# Reading a nanobody interface, one variant at a time

The target is a DUF433 domain-containing protein from Rhodohalobacter.

Target sequence: MAPGNNPIEKRKDVLGGTPVFKSTRVPVSTFFEYLELGHTINDFLNDFPTVSREQAIQVLEKFKDQLLQPQ

Starting nanobody binder, numbered sequentially along the chain: QVQLVESGGGLVQAGGSLRLSCAASGYTDSIIMMGWFRQAPGKEREGVAAMLVFVGLALYADSVKGRFTISRDKGKNTVYLQMDSLKPEDTATYYCAAFLLEDLVTNEFHWGQGTQVTVSS

Computed backbone of the complex, before any changes:
Amino acid sequence: MAPGNNPIEKRKDVLGGTPVFKSTRVPVSTFFEYLELGHTINDFLNDFPTVSREQAIQVLEKFKDQLLQPQ
Amino acid sequence: QVQLVESGGGLVQAGGSLRLSCAASGYTDSIIMMGWFRQAPGKEREGVAAMLVFVGLALYADSVKGRFTISRDKGKNTVYLQMDSLKPEDTATYYCAAFLLEDLVTNEFHWGQGTQVTVSS
């Protein structure tokens, strides 16, 4: 993930502070549930159009970056 | 707070094999990635292997591809690291790590206490 461009936020007034895609009310956990059930990224984006493709891809790339960065 | 318990470390000759285990408890429904990092004396902690648990995707550092295999026991919230063709350069403390849904904002891993792997030449 590029520094300073976080696709995820927590706000107290949104679903009790559950992590959501930035500027949306869509939980990131819903995205992971779609993937676990075998749905595509396109299926998710069609159902939750306030989430951009860039945001969804950035969440996935976050894991690769965390593995490769020194801790 | 999630708790991670590693096992399986030890002393082994070069070319040998070890299998590490990491069992997670507490907050396990929030775990989105589990994996292994290692740290040799005087070096930074580096990623070794990780699994994106919802899709079963394994990621590896280039230095271990083809020699190490990460796997999981879905029913036990446990991940394993099979380490084959071990080299002296693999000597390190190996830490289990978990990345929870809430950590996506903070970018911080949860860590086990570590298990020593020593590969003699």
């Amino acid at each position: 993930m590029a520094p300073g461009n976080n696709p995820i936020e927590k706000r107290k007034d949104v679903l009790g502070g559950t992590p959501v895609f930035k500027s949306t009310r869509v939980p990131v956990s819903t995205f992971f549930e779609y993937l676990e059930l075998g749905h595509t990224i396109n299926d998710f984006l069609n159902d939750f159009p306030t989430v951009s493709r860039e945001q969804a891809i950035q969440v996935l790339e976050k894991f690769k970056d965390q593995l490769l960065q020194p801790q | 707070q999630v708790q991670l318990v590693e096992s399986g470390g030890g002393l082994v000759q070069a070319g040998g094999s070890l299998r590490l285990s990491c069992a997670a408890s507490g907050y396990t429904d929030s775990i989105i990635m589990m994996g292994w990092f290692r740290q040799a004396p005087g070096k930074e902690r580096e990623g070794v292997a990780a699994m994106l648990v919802f899709v079963g995707l394994a990621l590896y550092a280039d230095s271990v591809k083809g020699r190490f295999t990460i796997s999981r026991d879905k029913g036990k919230n446990t991940v394993y690291l099979q380490m084959d063709s071990l080299k002296p350069e693999d000597t390190a403390t190996y830490y289990c790590a978990a990345f929870l849904l809430e950590d996506l904002v903070t970018n911080e891993f949860h860590w086990g206490q570590g298990t020593q792997v020593t590969v003699s030449s």

All structures and binding effects here are computed rather than measured, and they may be mistaken.

## 1. L59P + L104F + N107W

Suppose we are considering ordering L59P + L104F + N107W. Is it predicted to bind better or worse than the starting design, our first incumbent?

Result: Worse; predicted binding drops, and the incumbent stays.

In the binder's CDR3 loop, L104 packs against target I8, V28, F32, K62 and F63, and both L104 and N107 hydrogen-bond to K62. L59, in CDR2, only grazes the target. The variant has no reliable pose. Two bulky rings may crowd the site, or proline may distort CDR2; we cannot separate these possibilities.

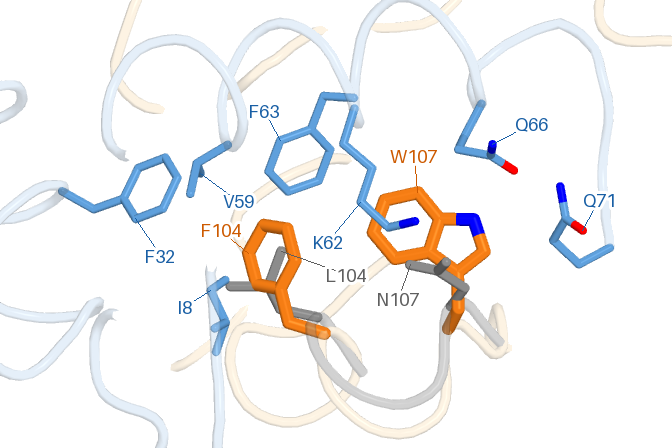
L104F and N107W near target I8, F32, K62 and F63, with old side chains gray, new ones orange and target residues blue. Dashes in these pictures mark polar contacts in a single prediction; the text goes by what most predictions agree on, which may be fewer bonds.

## 2. V55I + F99Y

Is there any predicted binding penalty from V55I + F99Y?

Result: None; the prediction is a gain, and this becomes the incumbent.

Binder position 55, in CDR2, still touches target L35, now with one more carbon. In CDR3, Y99 keeps the phenylalanine's contact with target F63 and adds Q66, whose amide may suit a more polar ring. Binder F37 also picks up target L67. Either mutation could be responsible.

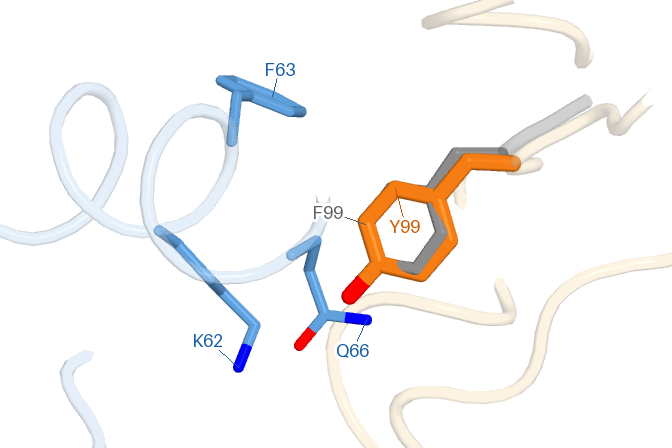
F99Y beside target K62, F63 and Q66.

## 3. I55L

Is I55L predicted to bind better than the incumbent, worse, or the same?

Result: About the same in the prediction, so I55 stays.

Both isomers rest against target L35. They are equally large and similarly hydrophobic, so this contact seems indifferent to where the side chain branches.

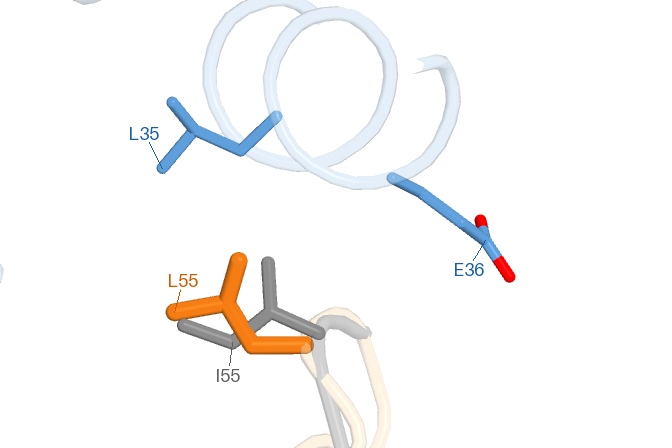
I55L beside target L35 and E36.

## 4. I55E

Weaker or stronger: what is predicted for the binder with I55E?

Result: Much weaker predicted binding; I55 stays.

Isoleucine offers target L35 a nonpolar partner, whereas glutamate yields no dependable pose. Its charge is costly to remove from water and may also be repelled by nearby target E36. Taken with leucine, this suggests that hydrophobic character matters here more than exact shape.

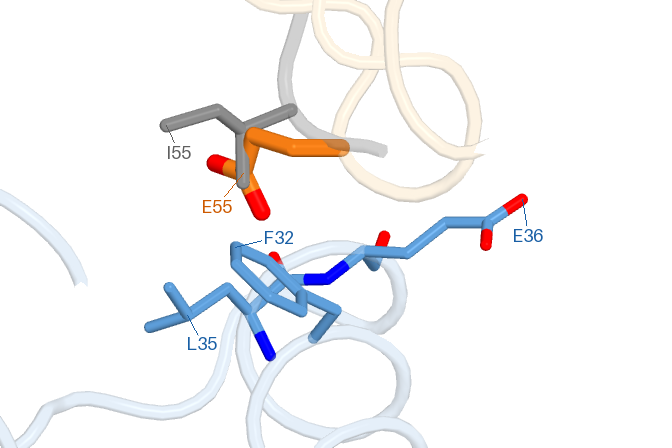
I55E with target F32, L35 and E36.

## 5. F109L

True or false: F109L strengthens predicted binding.

Result: True, predicted binding improves, and L109 is carried forward.

This CDR3 position touches target Q66 and Q71 with either side chain. The differences lie elsewhere: binder N107 gains a backbone hydrogen bond to target Q66, while binder L104 loses packing against K62 and F63. Perhaps the smaller leucine lets the loop settle differently along the target helix.

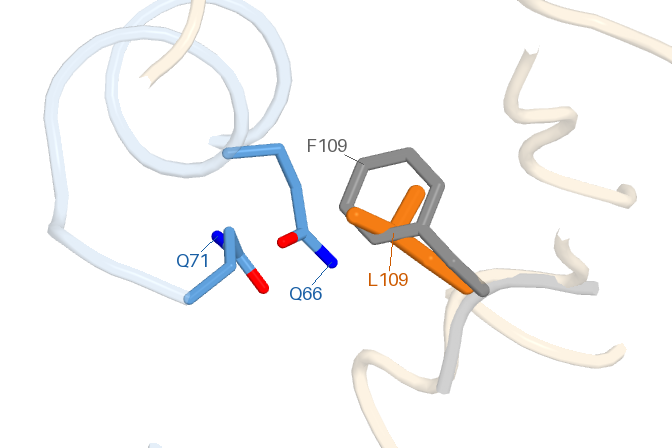
F109L beside target Q66 and Q71.

## 6. A50S + L104V

Does A50S + L104V improve predicted binding?

Result: No, predicted binding becomes far worse. We keep the incumbent.

Binder A50, in CDR2, lightly brushes target L67. Binder L104 packs against I8, V28 and F32 and makes a backbone hydrogen bond to K62. The variant cannot be placed with confidence. Valine may be too short for that hydrophobic cluster, though serine's hydroxyl beside L67 could also contribute.

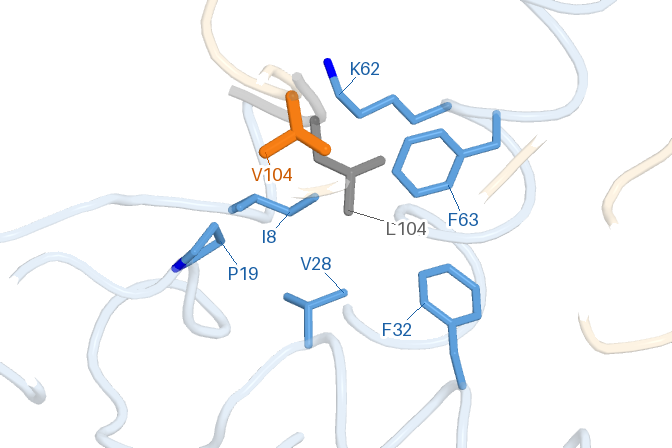
L104V among target I8, P19, V28, F32, K62 and F63.

## 7. I32L

If we ordered I32L, should we expect better or worse binding than the incumbent's?

Result: Better; predicted binding improves, making this the incumbent.

Binder position 32, in CDR1, lies against the target's F32 and F63 before and after, and binder Y99 gains a contact with target K62. Leucine branches farther from the backbone than isoleucine and may fit the two rings more comfortably. Notice that the swap that is neutral at position 55 matters here.

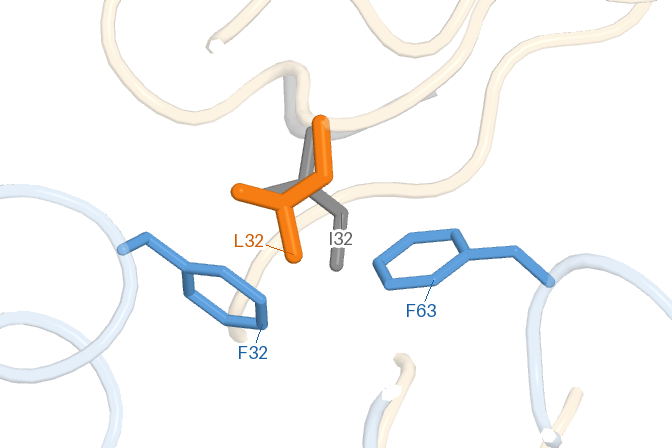
Binder I32L against target F32 and F63.

## 8. L101N + N107Y

Does L101N + N107Y carry a predicted binding penalty?

Result: Yes, a large predicted penalty, and neither mutation is kept.

In the incumbent's CDR3, L101 touches target S29 and F32, while N107 hydrogen-bonds to K62 and, through the backbone, to Q66. No trustworthy pose remains. Plausibly the pair mismatches both sites, bringing a polar amide to an aromatic surface and a large ring to a compact polar contact.

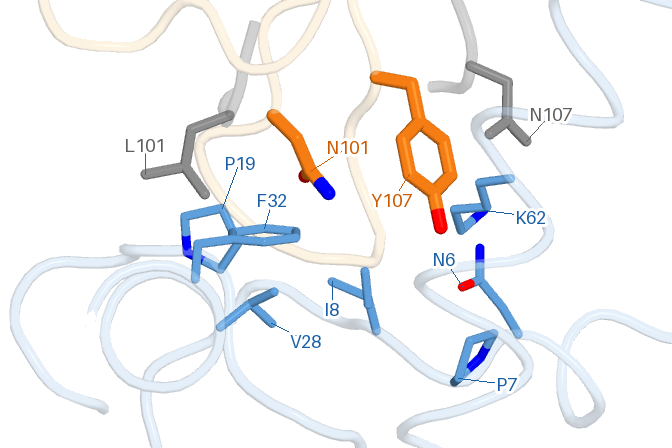
L101N and N107Y laid onto the earlier design's pose, with target I8, P19, V28, F32 and K62.

## 9. L57K + Y99W + L100P

Where does the prediction put L57K + Y99W + L100P: above the incumbent, below it, or level?

Result: Above it, with better predicted binding. All three mutations are carried forward.

Binder W99 meets the same target K62, F63 and Q66 as tyrosine, with a broader ring. Positions 57 in CDR2 and 100 in CDR3 make no consistent target contact, before or after.

Elsewhere, binder F54 gains target L60, L101 trades S29 for P19, and E102 gains a backbone hydrogen bond to K10; binder F37 loses Q66 and L109 loses Q71. Tryptophan may cover more surface and proline may stiffen the loop, but no mutation is isolated.

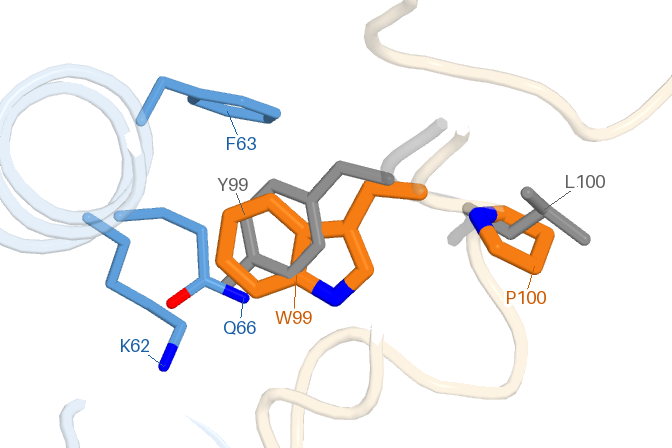
Y99W and L100P with target K62, F63 and Q66.

## 10. F54Y + L104E

Do we expect weaker or stronger binding with F54Y + L104E?

Result: Far weaker in the prediction, so the incumbent holds.

Binder F54, in CDR2, sits against target F32, L60 and F63, and binder L104 against I8, F32, K62 and F63. The variant finds no convincing pose. Both mutations bring polar groups into largely hydrophobic surroundings, and nearby target K62 apparently offers glutamate too little to rescue the pair.

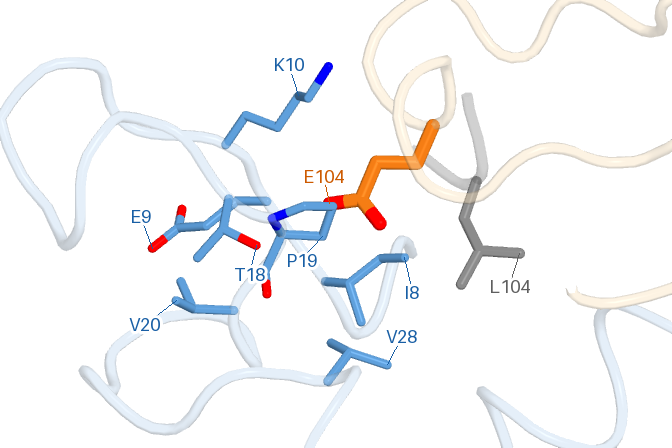
L104E laid onto the earlier design's pose, with target I8, E9, K10, P19 and V28.

## 11. L59F

True or false: the prediction favors L59F.

Result: False; predicted binding gets weaker, and L59 stays.

Binder L59 only skims target F63, K64 and L67. Phenylalanine packs against K64, but binder F54 loses target L60. The larger ring may shift CDR2, gaining a peripheral contact at the expense of a more valuable one.

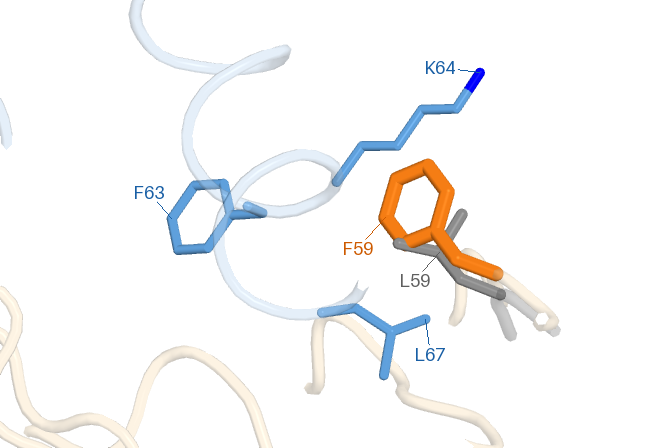
L59F near target F63, K64 and L67.

## 12. L52F + L59F + L109Y

Is L52F + L59F + L109Y expected to improve binding?

Result: No, it makes predicted binding far worse and is set aside.

Binder L52, in CDR2, packs against target F63, L59 lies at the fringe, and L109 touches Q66. With three aromatic rings in their places, the pose is uncertain. Crowding is a reasonable guess. L59F is already unfavorable alone, and the larger drop suggests an added cost from one or both of the others.

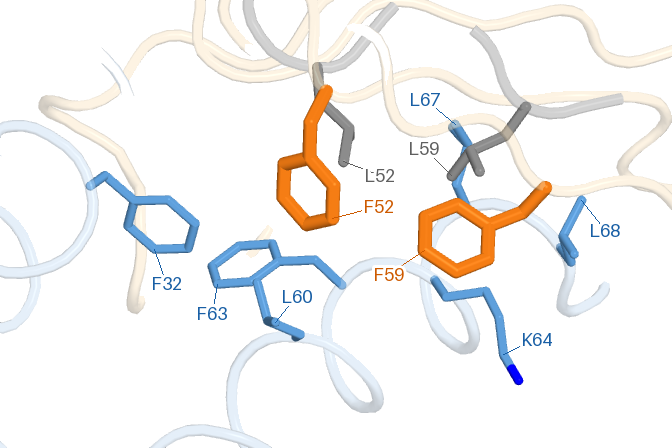
L52F and L59F with target F32, L60, F63, K64, L67 and L68.

## 13. V53L + W99L + N107M

Before placing an order for V53L + W99L + N107M, do we expect it to bind better or worse than the incumbent?

Result: Far worse; predicted binding drops sharply, and the incumbent remains.

Binder position 53, in CDR2, has no persistent contact either way. L99 keeps only target F63 of tryptophan's three partners. M107 packs against K62, F63 and Q66 and retains the backbone bond to Q66, but loses the hydrogen bond to K62.

Binder L104 gains target V28 yet loses both its packing and its backbone bond with K62, and binder L101 loses F32. The weakened hold on K62 may explain much of the drop.

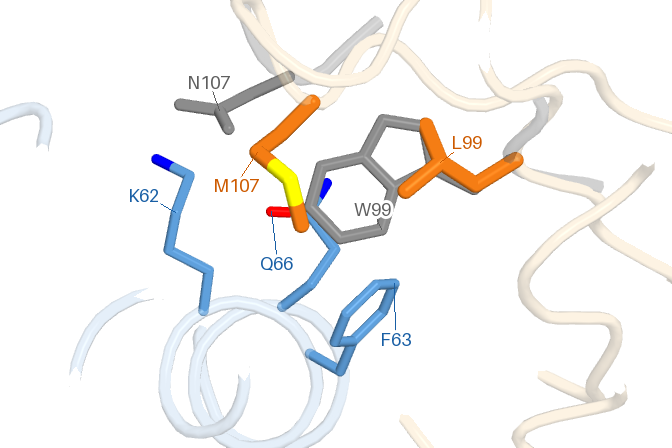
W99L and N107M beside target K62, F63 and Q66.

## 14. L32I + F54V

Any predicted cost to binding from L32I + F54V?

Result: Yes, a heavy predicted cost. Neither mutation is kept.

Binder I32 still touches target F32 and F63, although it undoes the favorable change of variant 7. Binder V54 reaches only target F32, giving up L60 and F63. Binder L101 and V105 lose target P19, and L104 loses packing on K62, despite a few new contacts elsewhere. Valine probably leaves unfilled the space that the ring occupies.

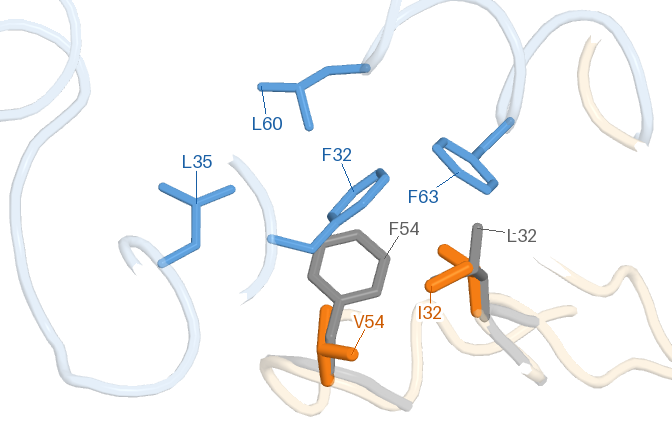
Binder L32I and F54V with target F32, L35, L60 and F63.

## 15. E102D + L104Q

Better, worse or the same: how does E102D + L104Q compare with the incumbent in predicted binding?

Result: Much worse in the prediction; the incumbent is unchanged.

Binder E102, in CDR3, makes a backbone hydrogen bond to target K10, which aspartate could in principle preserve. Glutamine at 104 brings an amide to the target's I8, F32 and F63. No credible pose emerges. Suspicion falls on L104Q, since every variant replacing that leucine fares worse, though none replaces it alone.

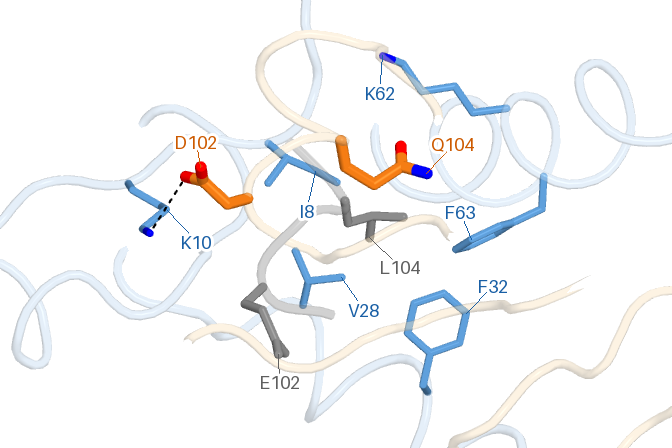
E102D and L104Q with target I8, K10, V28, F32, K62 and F63.

## 16. L32P + I55V

Is the binder with L32P + I55V predicted to be weaker or stronger?

Result: Weaker in the prediction, so L32 and I55 stay.

Binder P32 still meets target F32 and F63, and V55 still meets L35. However, binder L101 and V105 lose target P19, and L104 loses packing on K62. Those same losses appear in variant 14, which also replaces L32, hinting that this leucine helps position CDR3. The shorter valine may contribute too.

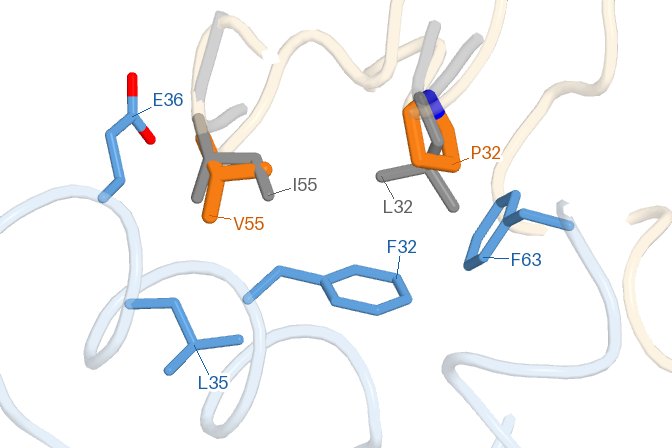
Binder L32P and I55V with target F32, L35, E36 and F63.

## 17. L32I + L109Y

True or false: L32I + L109Y is predicted to tighten binding.

Result: False; predicted binding gets much weaker, and the incumbent stands.

Binder L32 packs against target F32 and F63, and L109 against Q66; the variant has no well-defined pose. It restores isoleucine at 32 and an aromatic ring at 109, roughly reversing two earlier gains. Both may matter, although these contacts do not explain why the drop is so large.

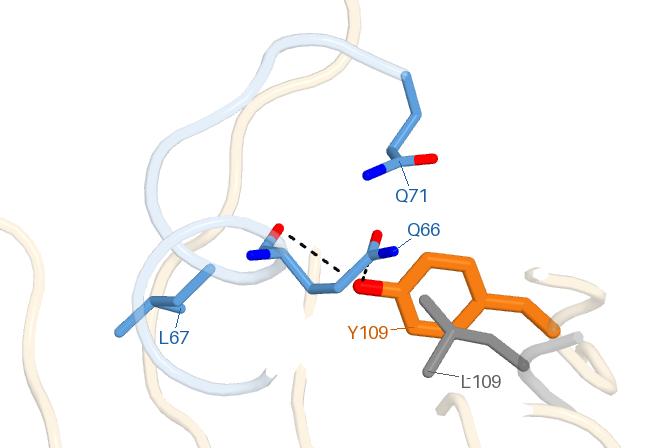
L109Y near target Q66, L67 and Q71.

## 18. N107M

Does N107M alone improve predicted binding?

Result: No, predicted binding is far worse, and N107 stays.

Methionine packs against target K62 and keeps the backbone bond to Q66, but asparagine's hydrogen bond to K62 disappears. Binder F54 loses target L60 and F63, and L101 loses F32, while L104 gains V28. The small amide seems to anchor the wider interface. This mutation could also account for much of the drop in variant 13.

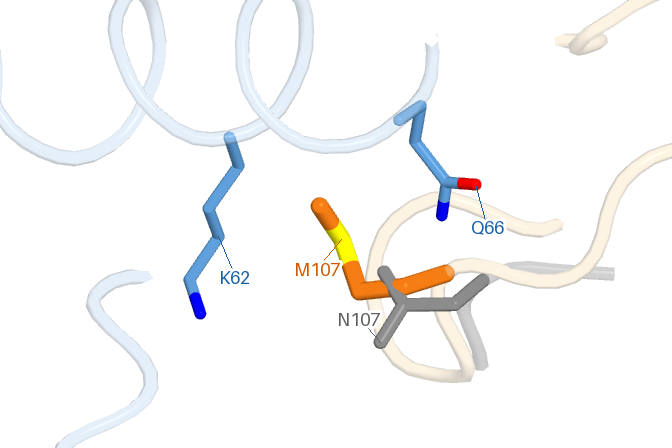
N107M beside target K62 and Q66.

## 19. L52Y + L101T + E102G

If we order L52Y + L101T + E102G, should we expect better or worse binding than the incumbent's?

Result: Far worse; predicted binding falls steeply, and we keep the incumbent.

Binder L52 packs against target F63, L101 against P19 and F32, and E102 makes its backbone bond to K10. The variant's placement is unreliable. Tyrosine may crowd F63, threonine offers less nonpolar surface, and glycine may loosen CDR3, but their shares are unknown.

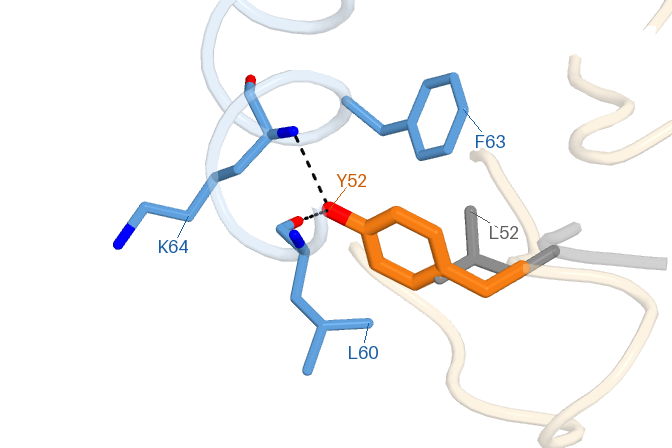
L52Y near target L60, F63 and K64.

## The best design

The best design is variant 9, which differs from the start by I32L + V55I + L57K + F99W + L100P + F109L. It is predicted to bind far better than the starting design, with a confidently modelled interface.

Final sequence: QVQLVESGGGLVQAGGSLRLSCAASGYTDSILMMGWFRQAPGKEREGVAAMLVFIGKALYADSVKGRFTISRDKGKNTVYLQMDSLKPEDTATYYCAAWPLEDLVTNELHWGQGTQVTVSS

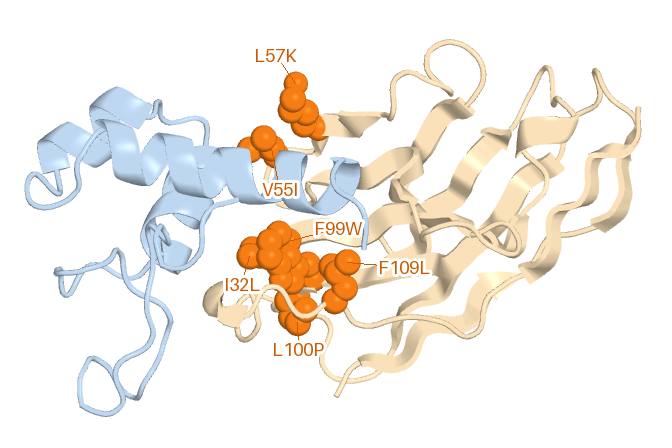
The whole final complex, with the target pale blue, the binder pale orange and the side chains that differ from the start as orange spheres.

## What does this target want from a binder?

The predictions favor hydrophobic cover for target F32 and F63, supplied by binder L32, L52, F54, L101 and L104. They favor a nonpolar partner for target L35, either isoleucine or leucine at binder 55. The best design also lays a broad aromatic, W99, across target K62, F63 and Q66, though its individual contribution is untested.

Beside that core, the predictions favor asparagine at binder 107, hydrogen-bonding to target K62, and leucine over an aromatic at 109. Backbone hydrogen bonds link binder E102, L104 and N107 to target K10, K62 and Q66, respectively. Binder framework residues F37, E44, R45, G47 and W111, never varied here, hold the target's tail at L67, P70 and Q71.

The clearest things to avoid, each predicted from a single mutation, are glutamate at binder 55, phenylalanine at 59 and methionine at 107. With less certainty, because the mutations come in groups, the predictions also disfavor aromatics at 52, a smaller or more polar residue at 54 or 101, and replacing L104.